User: What surface does this binder cover on its target, 2-oxo-4-hydroxy-4-carboxy-5-ureidoimidazoline decarboxylase from Actinomycetota?

Target: MRELPRELSADELAPLFSGRTRLVDELAARDNPLVIAEEVALALPEEDRFAALAAHPRIGERSPEQHGGDTDVLAELARLNEEYERRFGFAFVVFVDGRPREKLLPVLRERLGRTRDQELETGLRELCRIARSRWTRTT

Starting 65-residue minibinder: QSEEEKEEERKELKKTYEINKRIYERYKKKYKKNPDYRSKRQLENKKRILKFYEEYYKEIKKAMQ

Predicted complex (target, then binder):
Amino acid sequence: MRELPRELSADELAPLFSGRTRLVDELAARDNPLVIAEEVALALPEEDRFAALAAHPRIGERSPEQHGGDTDVLAELARLNEEYERRFGFAFVVFVDGRPREKLLPVLRERLGRTRDQELETGLRELCRIARSRWTRTT
Amino acid sequence: QSEEEKEEERKELKKTYEINKRIYERYKKKYKKNPDYRSKRQLENKKRILKFYEEYYKEIKKAMQ
Repeated sequence: MRELPRELSADELAPLFSGRTRLVDELAARDNPLVIAEEVALALPEEDRFAALAAHPRIGERSPEQHGGDTDVLAELARLNEEYERRFGFAFVVFVDGRPREKLLPVLRERLGRTRDQELETGLRELCRIARSRWTRTT
Repeated sequence: QSEEEKEEERKELKKTYEINKRIYERYKKKYKKNPDYRSKRQLENKKRILKFYEEYYKEIKKAMQ
């Protein structure tokens, strides 16, 4: 487990955010980039906020191996992910925090009821949580 | 829903479409340069999102006629 760093280069930040984006370049210019990540992300121009989310791999994709009850949950997650993308114009991003897939269903359903502006913000906040988790869990 | 609210919705949909089109073109170029499984999945995901907004844009243009 690692403490949050005072400085990170763009090359170090890119894997934490799943790619080299405007967000990564802005954070590389700042002290304590993982502490202030949300503030920087939310201040970006709208296209750059979309691009930050677009870099993130789609979450909720089921593995090729399936179990009986898991099949229904995976199918519903895939359906809700597609509806999320249709409604908002960007992918669903969530910090799973070790939760099993069935616990994500009510989260996704609740977030589908929000506005596009709310979800653009929520997605970016989740992206920053994921980046911090990726850093602190690296040994 | 007022005419001003409808016009604002049309502008927002057009903007969302244009952003997603630029993102898709970026990933298409990336995939052509390095065609691997991950790049292919990324491109497919961006294409799906863009397709949703193309459908909405067509419907909006019809409604304006």

Model: Its two helices cover a patch of target helices and loops, where glutamates and arginines surround nonpolar side chains and exposed backbone. All structures and binding effects here are computed, and only experiments could confirm them.

User: Does the N20H variant retain, exceed or fall short of the starting design's binding?

Model: It is predicted to fall far short. Asn20, on the binder's first helix, hydrogen-bonds to the backbone of target Gly89. With histidine, no reliable pose emerges, so perhaps the ring cannot fit where the small amide does. The starting design remains the parent sequence, meaning the best so far.

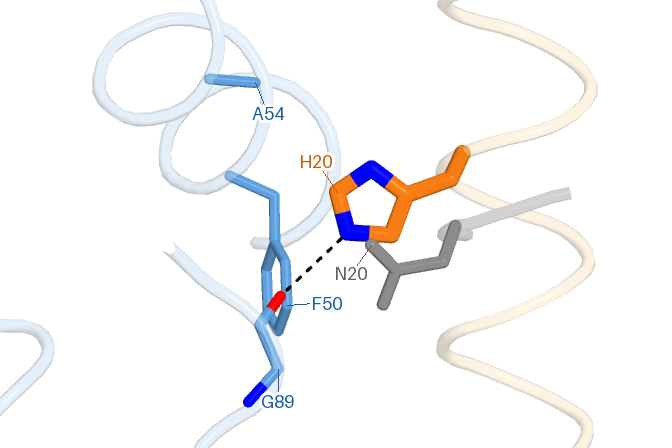
N20H near target Phe50, Ala54 and Gly89, with the old side chain gray, the new one orange and target residues blue. Each close-up shows one of several predicted models, with close polar atoms joined by dashes; the text goes by what most predictions agree on, which may be fewer bonds.

User: In which direction does R48K push binding?

Model: Sharply downward, by prediction. Arg48, on the binder's second helix, lies against target Arg58 and Glu82 and forms a salt bridge with Glu85. Lysine leaves the binder's placement uncertain, suggesting that positive charge alone is not enough.

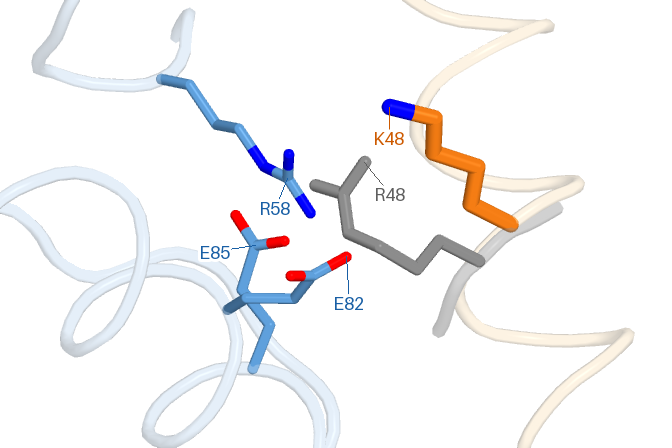
R48K beside target Arg58, Glu82 and Glu85.

User: Is the binder worse after T16S with R22P?

Model: Yes, it is expected to bind worse. In the parent sequence, Thr16 hydrogen-bonds to target Arg116 and Arg22 pairs with target Glu47. The variant has no dependable pose. Proline may disrupt the first helix, but its effect cannot be separated from serine's.

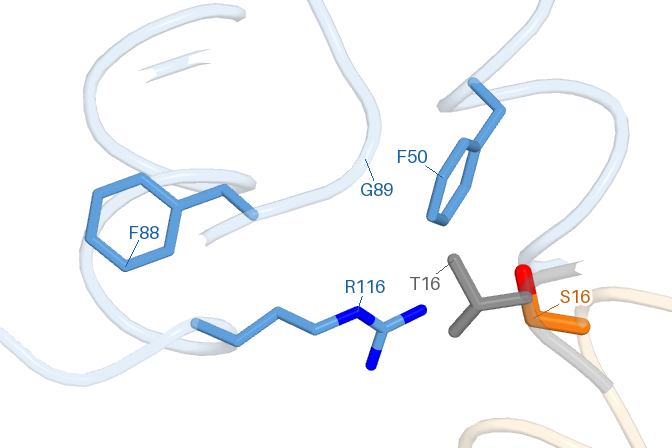
T16S laid onto the parent pose, near target Phe50, Phe88, Gly89 and Arg116.

User: Could N45K with I49R cost the binder some grip?

Model: Yes, the modelled grip loosens greatly. Binder Asn45 rests against target Arg58, and binder Ile49 against target Glu85 and Gly89. The variant cannot be placed reliably. Lysine might repel Arg58, or arginine might crowd the space that isoleucine fills.

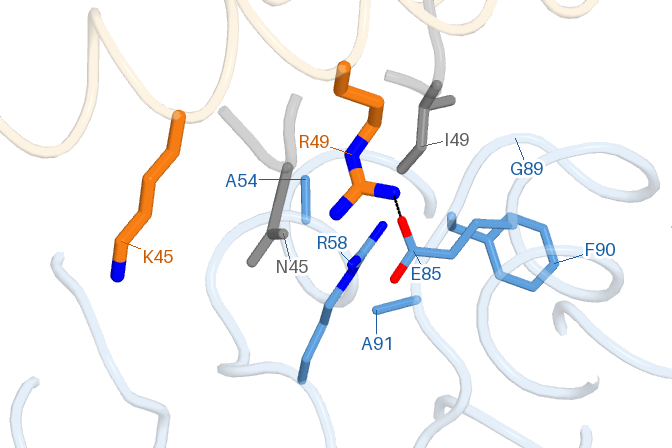
N45K and I49R among target Arg58, Glu85, Gly89 and Phe90.

User: Tell me whether R48G leaves binding better or worse.

Model: Worse, as computed. Glycine keeps none of arginine's contacts, including the bridge to target Glu85, and binder Ile49 loses touch with target Gly89. Glycine's flexibility may also weaken the helix.

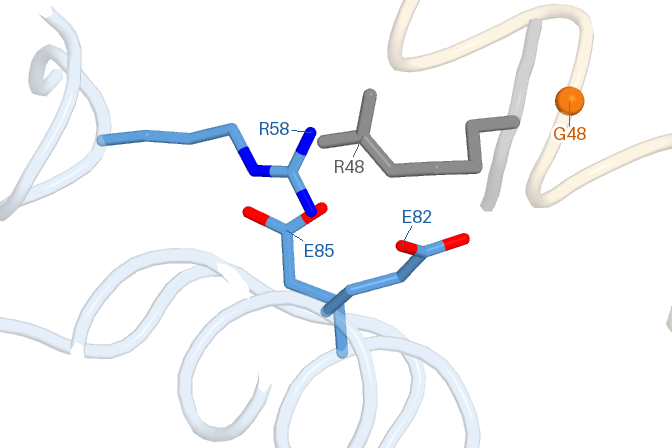
R48G near target Arg58, Glu82 and Glu85.

User: Is the R48H variant likely to gain or lose affinity?

Model: It is predicted to lose a great deal, and its pose is unresolved. Arginine's reach and broad charged tip may suit target Glu82 and Glu85, despite the like charge of nearby Arg58. The contacts do not explain why glycine costs less than lysine or histidine.

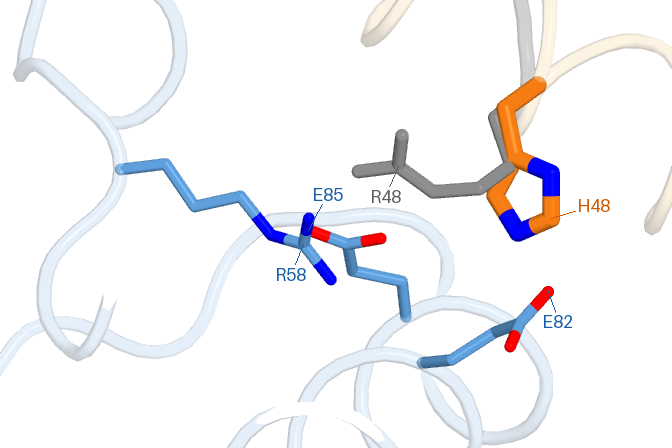
R48H laid onto the parent pose, beside target Arg58, Glu82 and Glu85.

User: Determine whether R22Q with Q42K matches, exceeds or falls short of the parent sequence.

Model: Its computed binding falls far short. Binder Arg22 forms a salt bridge with target Glu47, while binder Gln42 only grazes target Ala55. No convincing pose emerges for the variant. Losing the charge pair is a plausible cause, though the new lysine could contribute.

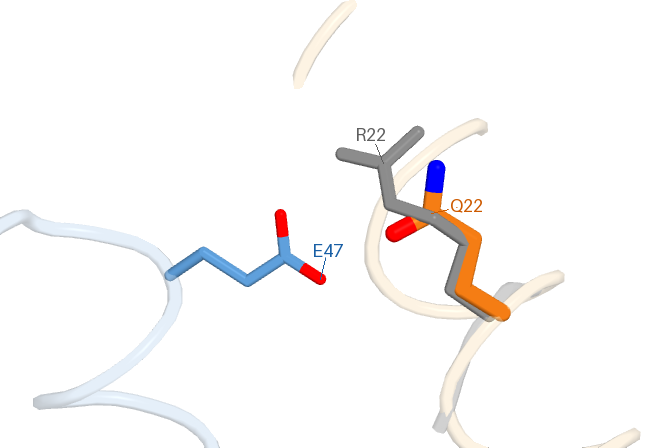
R22Q laid onto the parent pose, beside target Glu47.

User: Which way does E3Y with E12I push binding?

Model: Upward, in the prediction, so this becomes the parent sequence. Binder position 3 has no lasting target contact before or after. Position 12, on the first helix, trades a salt bridge with target Arg116 for packing against it, and binder Tyr53 gains packing against target Arg86. Neither substitution can take the credit alone.

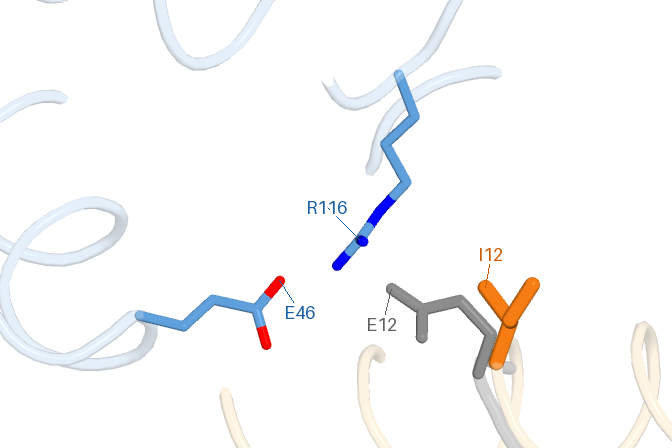
E12I near target Glu46 and Arg116.

User: Does I23V make a worse binder than this new parent sequence?

Model: Yes, predicted binding is weaker. Binder Ile23 nestles against target Phe50 and Ala54, whereas valine meets Ala51. Binder Arg26 and Tyr27 gain polar contacts, but binder Asn45 loses a hydrogen bond to target Glu61. The shorter side chain probably fills the nonpolar patch less well.

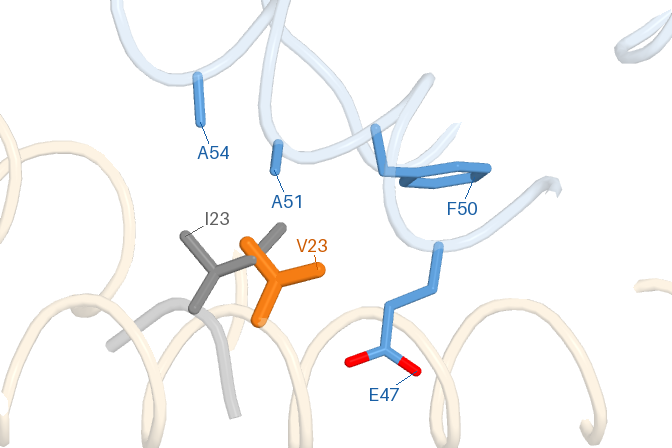
I23V among target Glu47, Phe50, Ala51 and Ala54.

User: Could I49V loosen the grip?

Model: Yes, it is expected to loosen greatly. Valine still touches target Glu85 but no longer Gly89, and binder Ile23 parts from target Ala54. Isoleucine's extra carbon may help seat both helices.

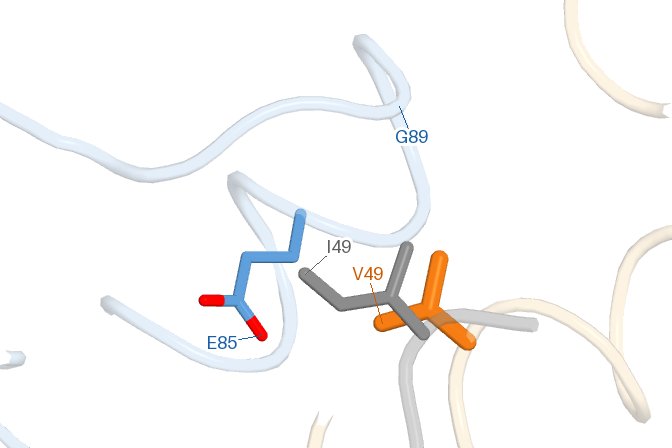
I49V beside target Glu85 and Gly89.

User: Is binding better or worse with K15Y and I19N?

Model: Much worse, as modelled. Binder Lys15 pairs with target Glu46, and binder Ile19 lies against target Glu46, Glu47 and Phe50. The variant has no trustworthy pose. It removes both a charge and a hydrophobic side chain, and either loss could matter.

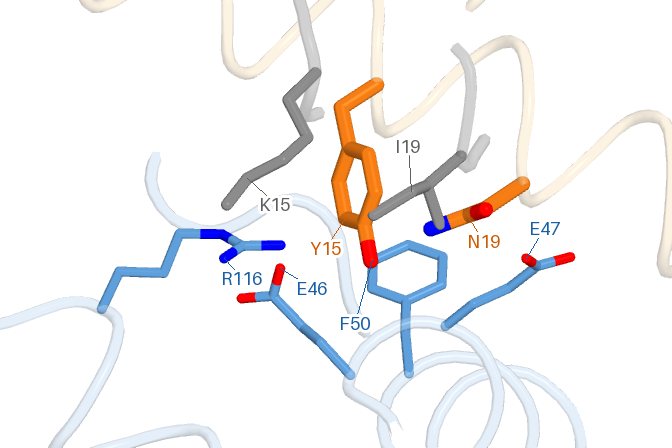
K15Y and I19N near target Glu46, Glu47, Phe50 and Arg116.

User: Assess whether Y53F is likely to gain or lose affinity.

Model: A gain is predicted, and the substitution joins the parent sequence. Tyr53, on the binder's second helix, hydrogen-bonds to the backbone of target Arg86, Arg87 and Gly89. Phenylalanine gives up those bonds but stays against Arg86 and Gly89. Perhaps the hydroxyl's bonds do not repay the cost of stripping water from it.

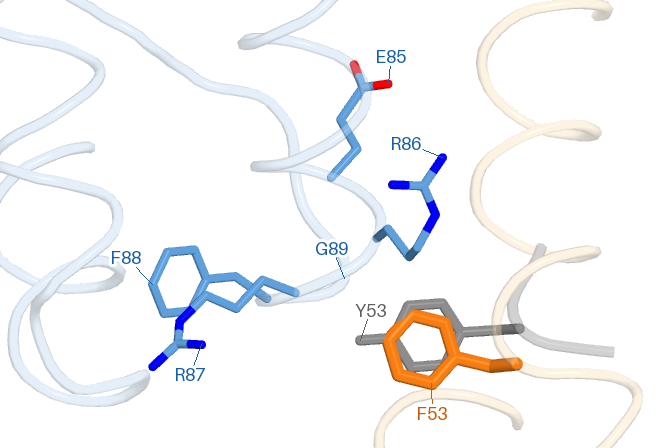
Y53F beside target Arg86, Arg87, Phe88 and Gly89.

User: Does I12D retain, exceed or fall short of that binding?

Model: It exceeds it, by prediction, and is carried forward. In the parent sequence, Ile12 now only brushes target Arg116, whereas aspartate forms a salt bridge. Binder Thr16 also swaps its hydrogen bond to Arg116 for contact with target Phe50. The restored charge pair plausibly helps, which cautions against crediting isoleucine for the earlier gain.

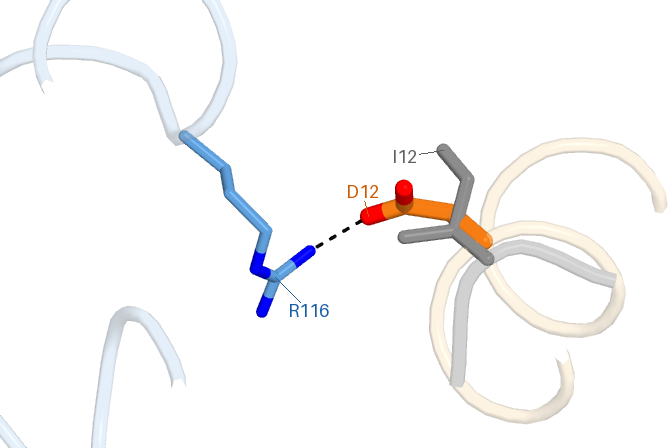
I12D beside target Arg116.

User: In which direction does K15R with I49V move binding?

Model: Downward, as computed. Binder Arg15 keeps lysine's packing and salt bridge with target Glu46. Binder Val49 keeps target Gly89 but loses Glu85 and Phe90, while binder Phe52 loses target Glu82 and Glu85. Valine is the likelier cause, given its earlier result alone.

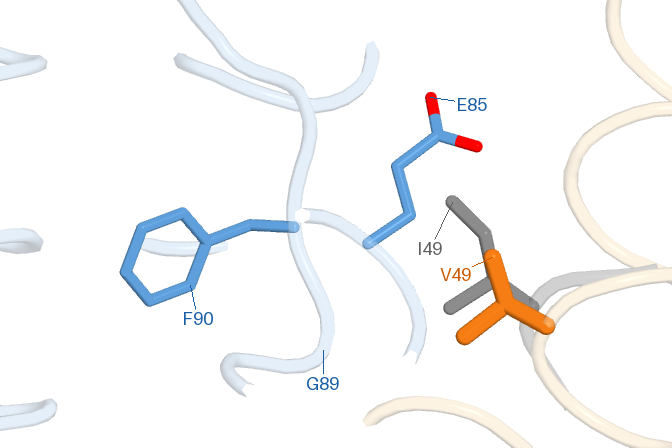
I49V near target Glu85, Gly89 and Phe90.

User: Is the binder worse after R38M?

Model: Yes, it is predicted to bind far worse. Arg38, on the binder's second helix, hydrogen-bonds to the backbone of target Ser18, while methionine finds no steady partner. Contacts along the first helix also rearrange, with binder Thr16 leaving target Phe50 and binder Ile23 moving from target Ala54 to Glu47 and Ala51. The arginine may help hold the binder's orientation.

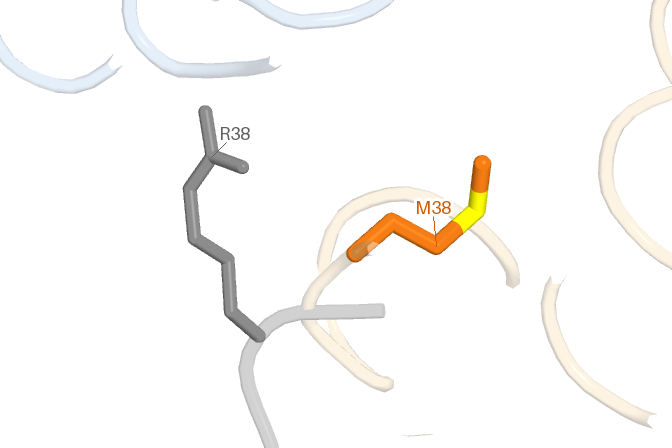
R38M with the old binder laid onto the new pose, and no target residue close enough to draw.

User: Could K15R with Q42H cost some grip?

Model: Yes, a great deal in the prediction. Binder Arg15 keeps the salt bridge to target Glu46 without the packing, and binder His42 settles against target Ala55. Meanwhile, binder Ile23 and Lys46 lose target Ala54, and binder Arg38 loses target Ser18. Histidine may nudge the binder out of place, but its effect is not isolated.

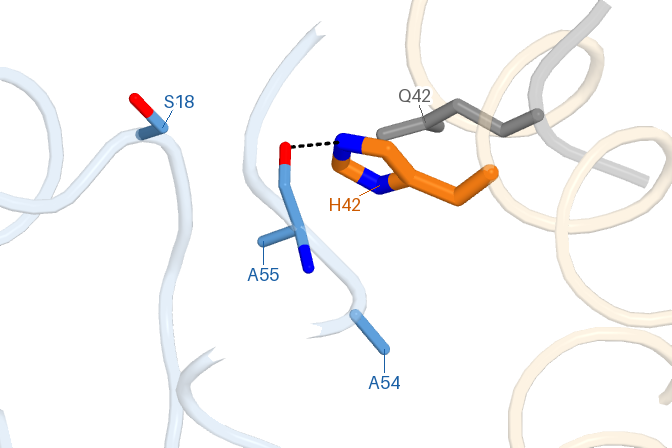
Q42H near target Ser18, Ala54 and Ala55.

User: Tell me whether I19K leaves binding better or worse.

Model: Far worse, as modelled. Binder Ile19 fits against target Glu46, Glu47 and Phe50, and lysine yields no reliable pose. Despite the neighboring acids, this spot seems to need nonpolar packing, which also fits the variant containing I19N.

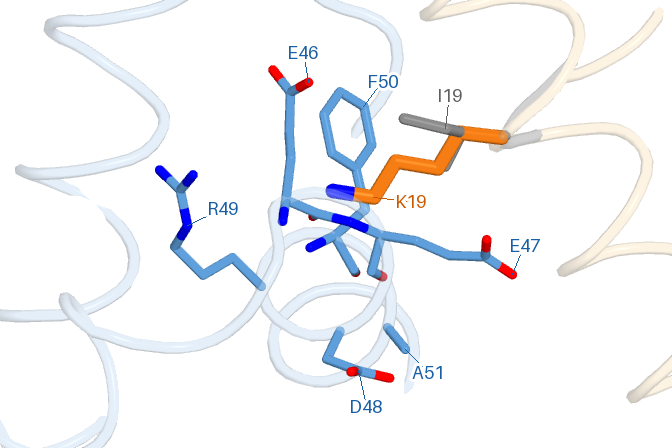
I19K laid onto the parent pose, near target Glu46, Glu47 and Phe50.

User: Which design is best overall, and what does this target want from a binder?

Model: The best carries E3Y, E12D and Y53F relative to the start, and is predicted to bind far better, with a confidently modelled interface.

Its sequence is: QSYEEKEEERKDLKKTYEINKRIYERYKKKYKKNPDYRSKRQLENKKRILKFFEEYYKEIKKAMQ

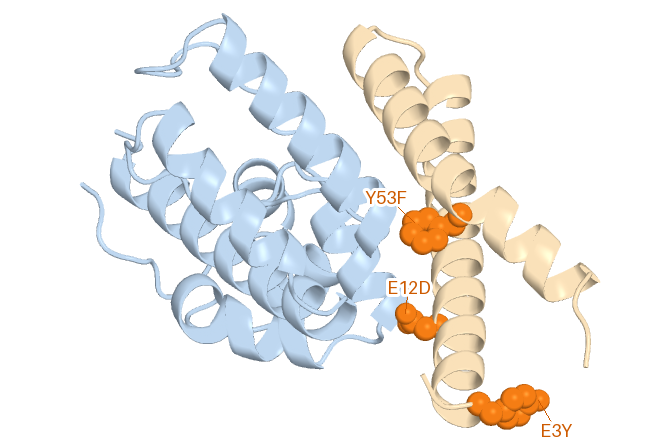
The final complex, with the target pale blue, the binder pale orange and the side chains changed by E3Y, E12D and Y53F as orange spheres.

The predictions favor a nonpolar center, with binder Ile19 and Ile23 against target Phe50, and binder Ile49 and Phe53 against the target loop around Gly89. Phenylalanine suits position 53 better than tyrosine, while position 20 favors asparagine's small amide over histidine for bonding to that loop.

Around this center, they favor complementary charges: binder Asp12 for target Arg116, binder Lys15 for target Glu46, and binder Arg22 and Arg26 for target Glu47, although only position 12 is tested alone. They also favor arginine at binder positions 38 and 48.

The changes to avoid are shortening the central isoleucines or making them polar, putting proline or glycine into the helices, and assuming that a similar side chain, such as lysine for binder Arg48, will do the same job.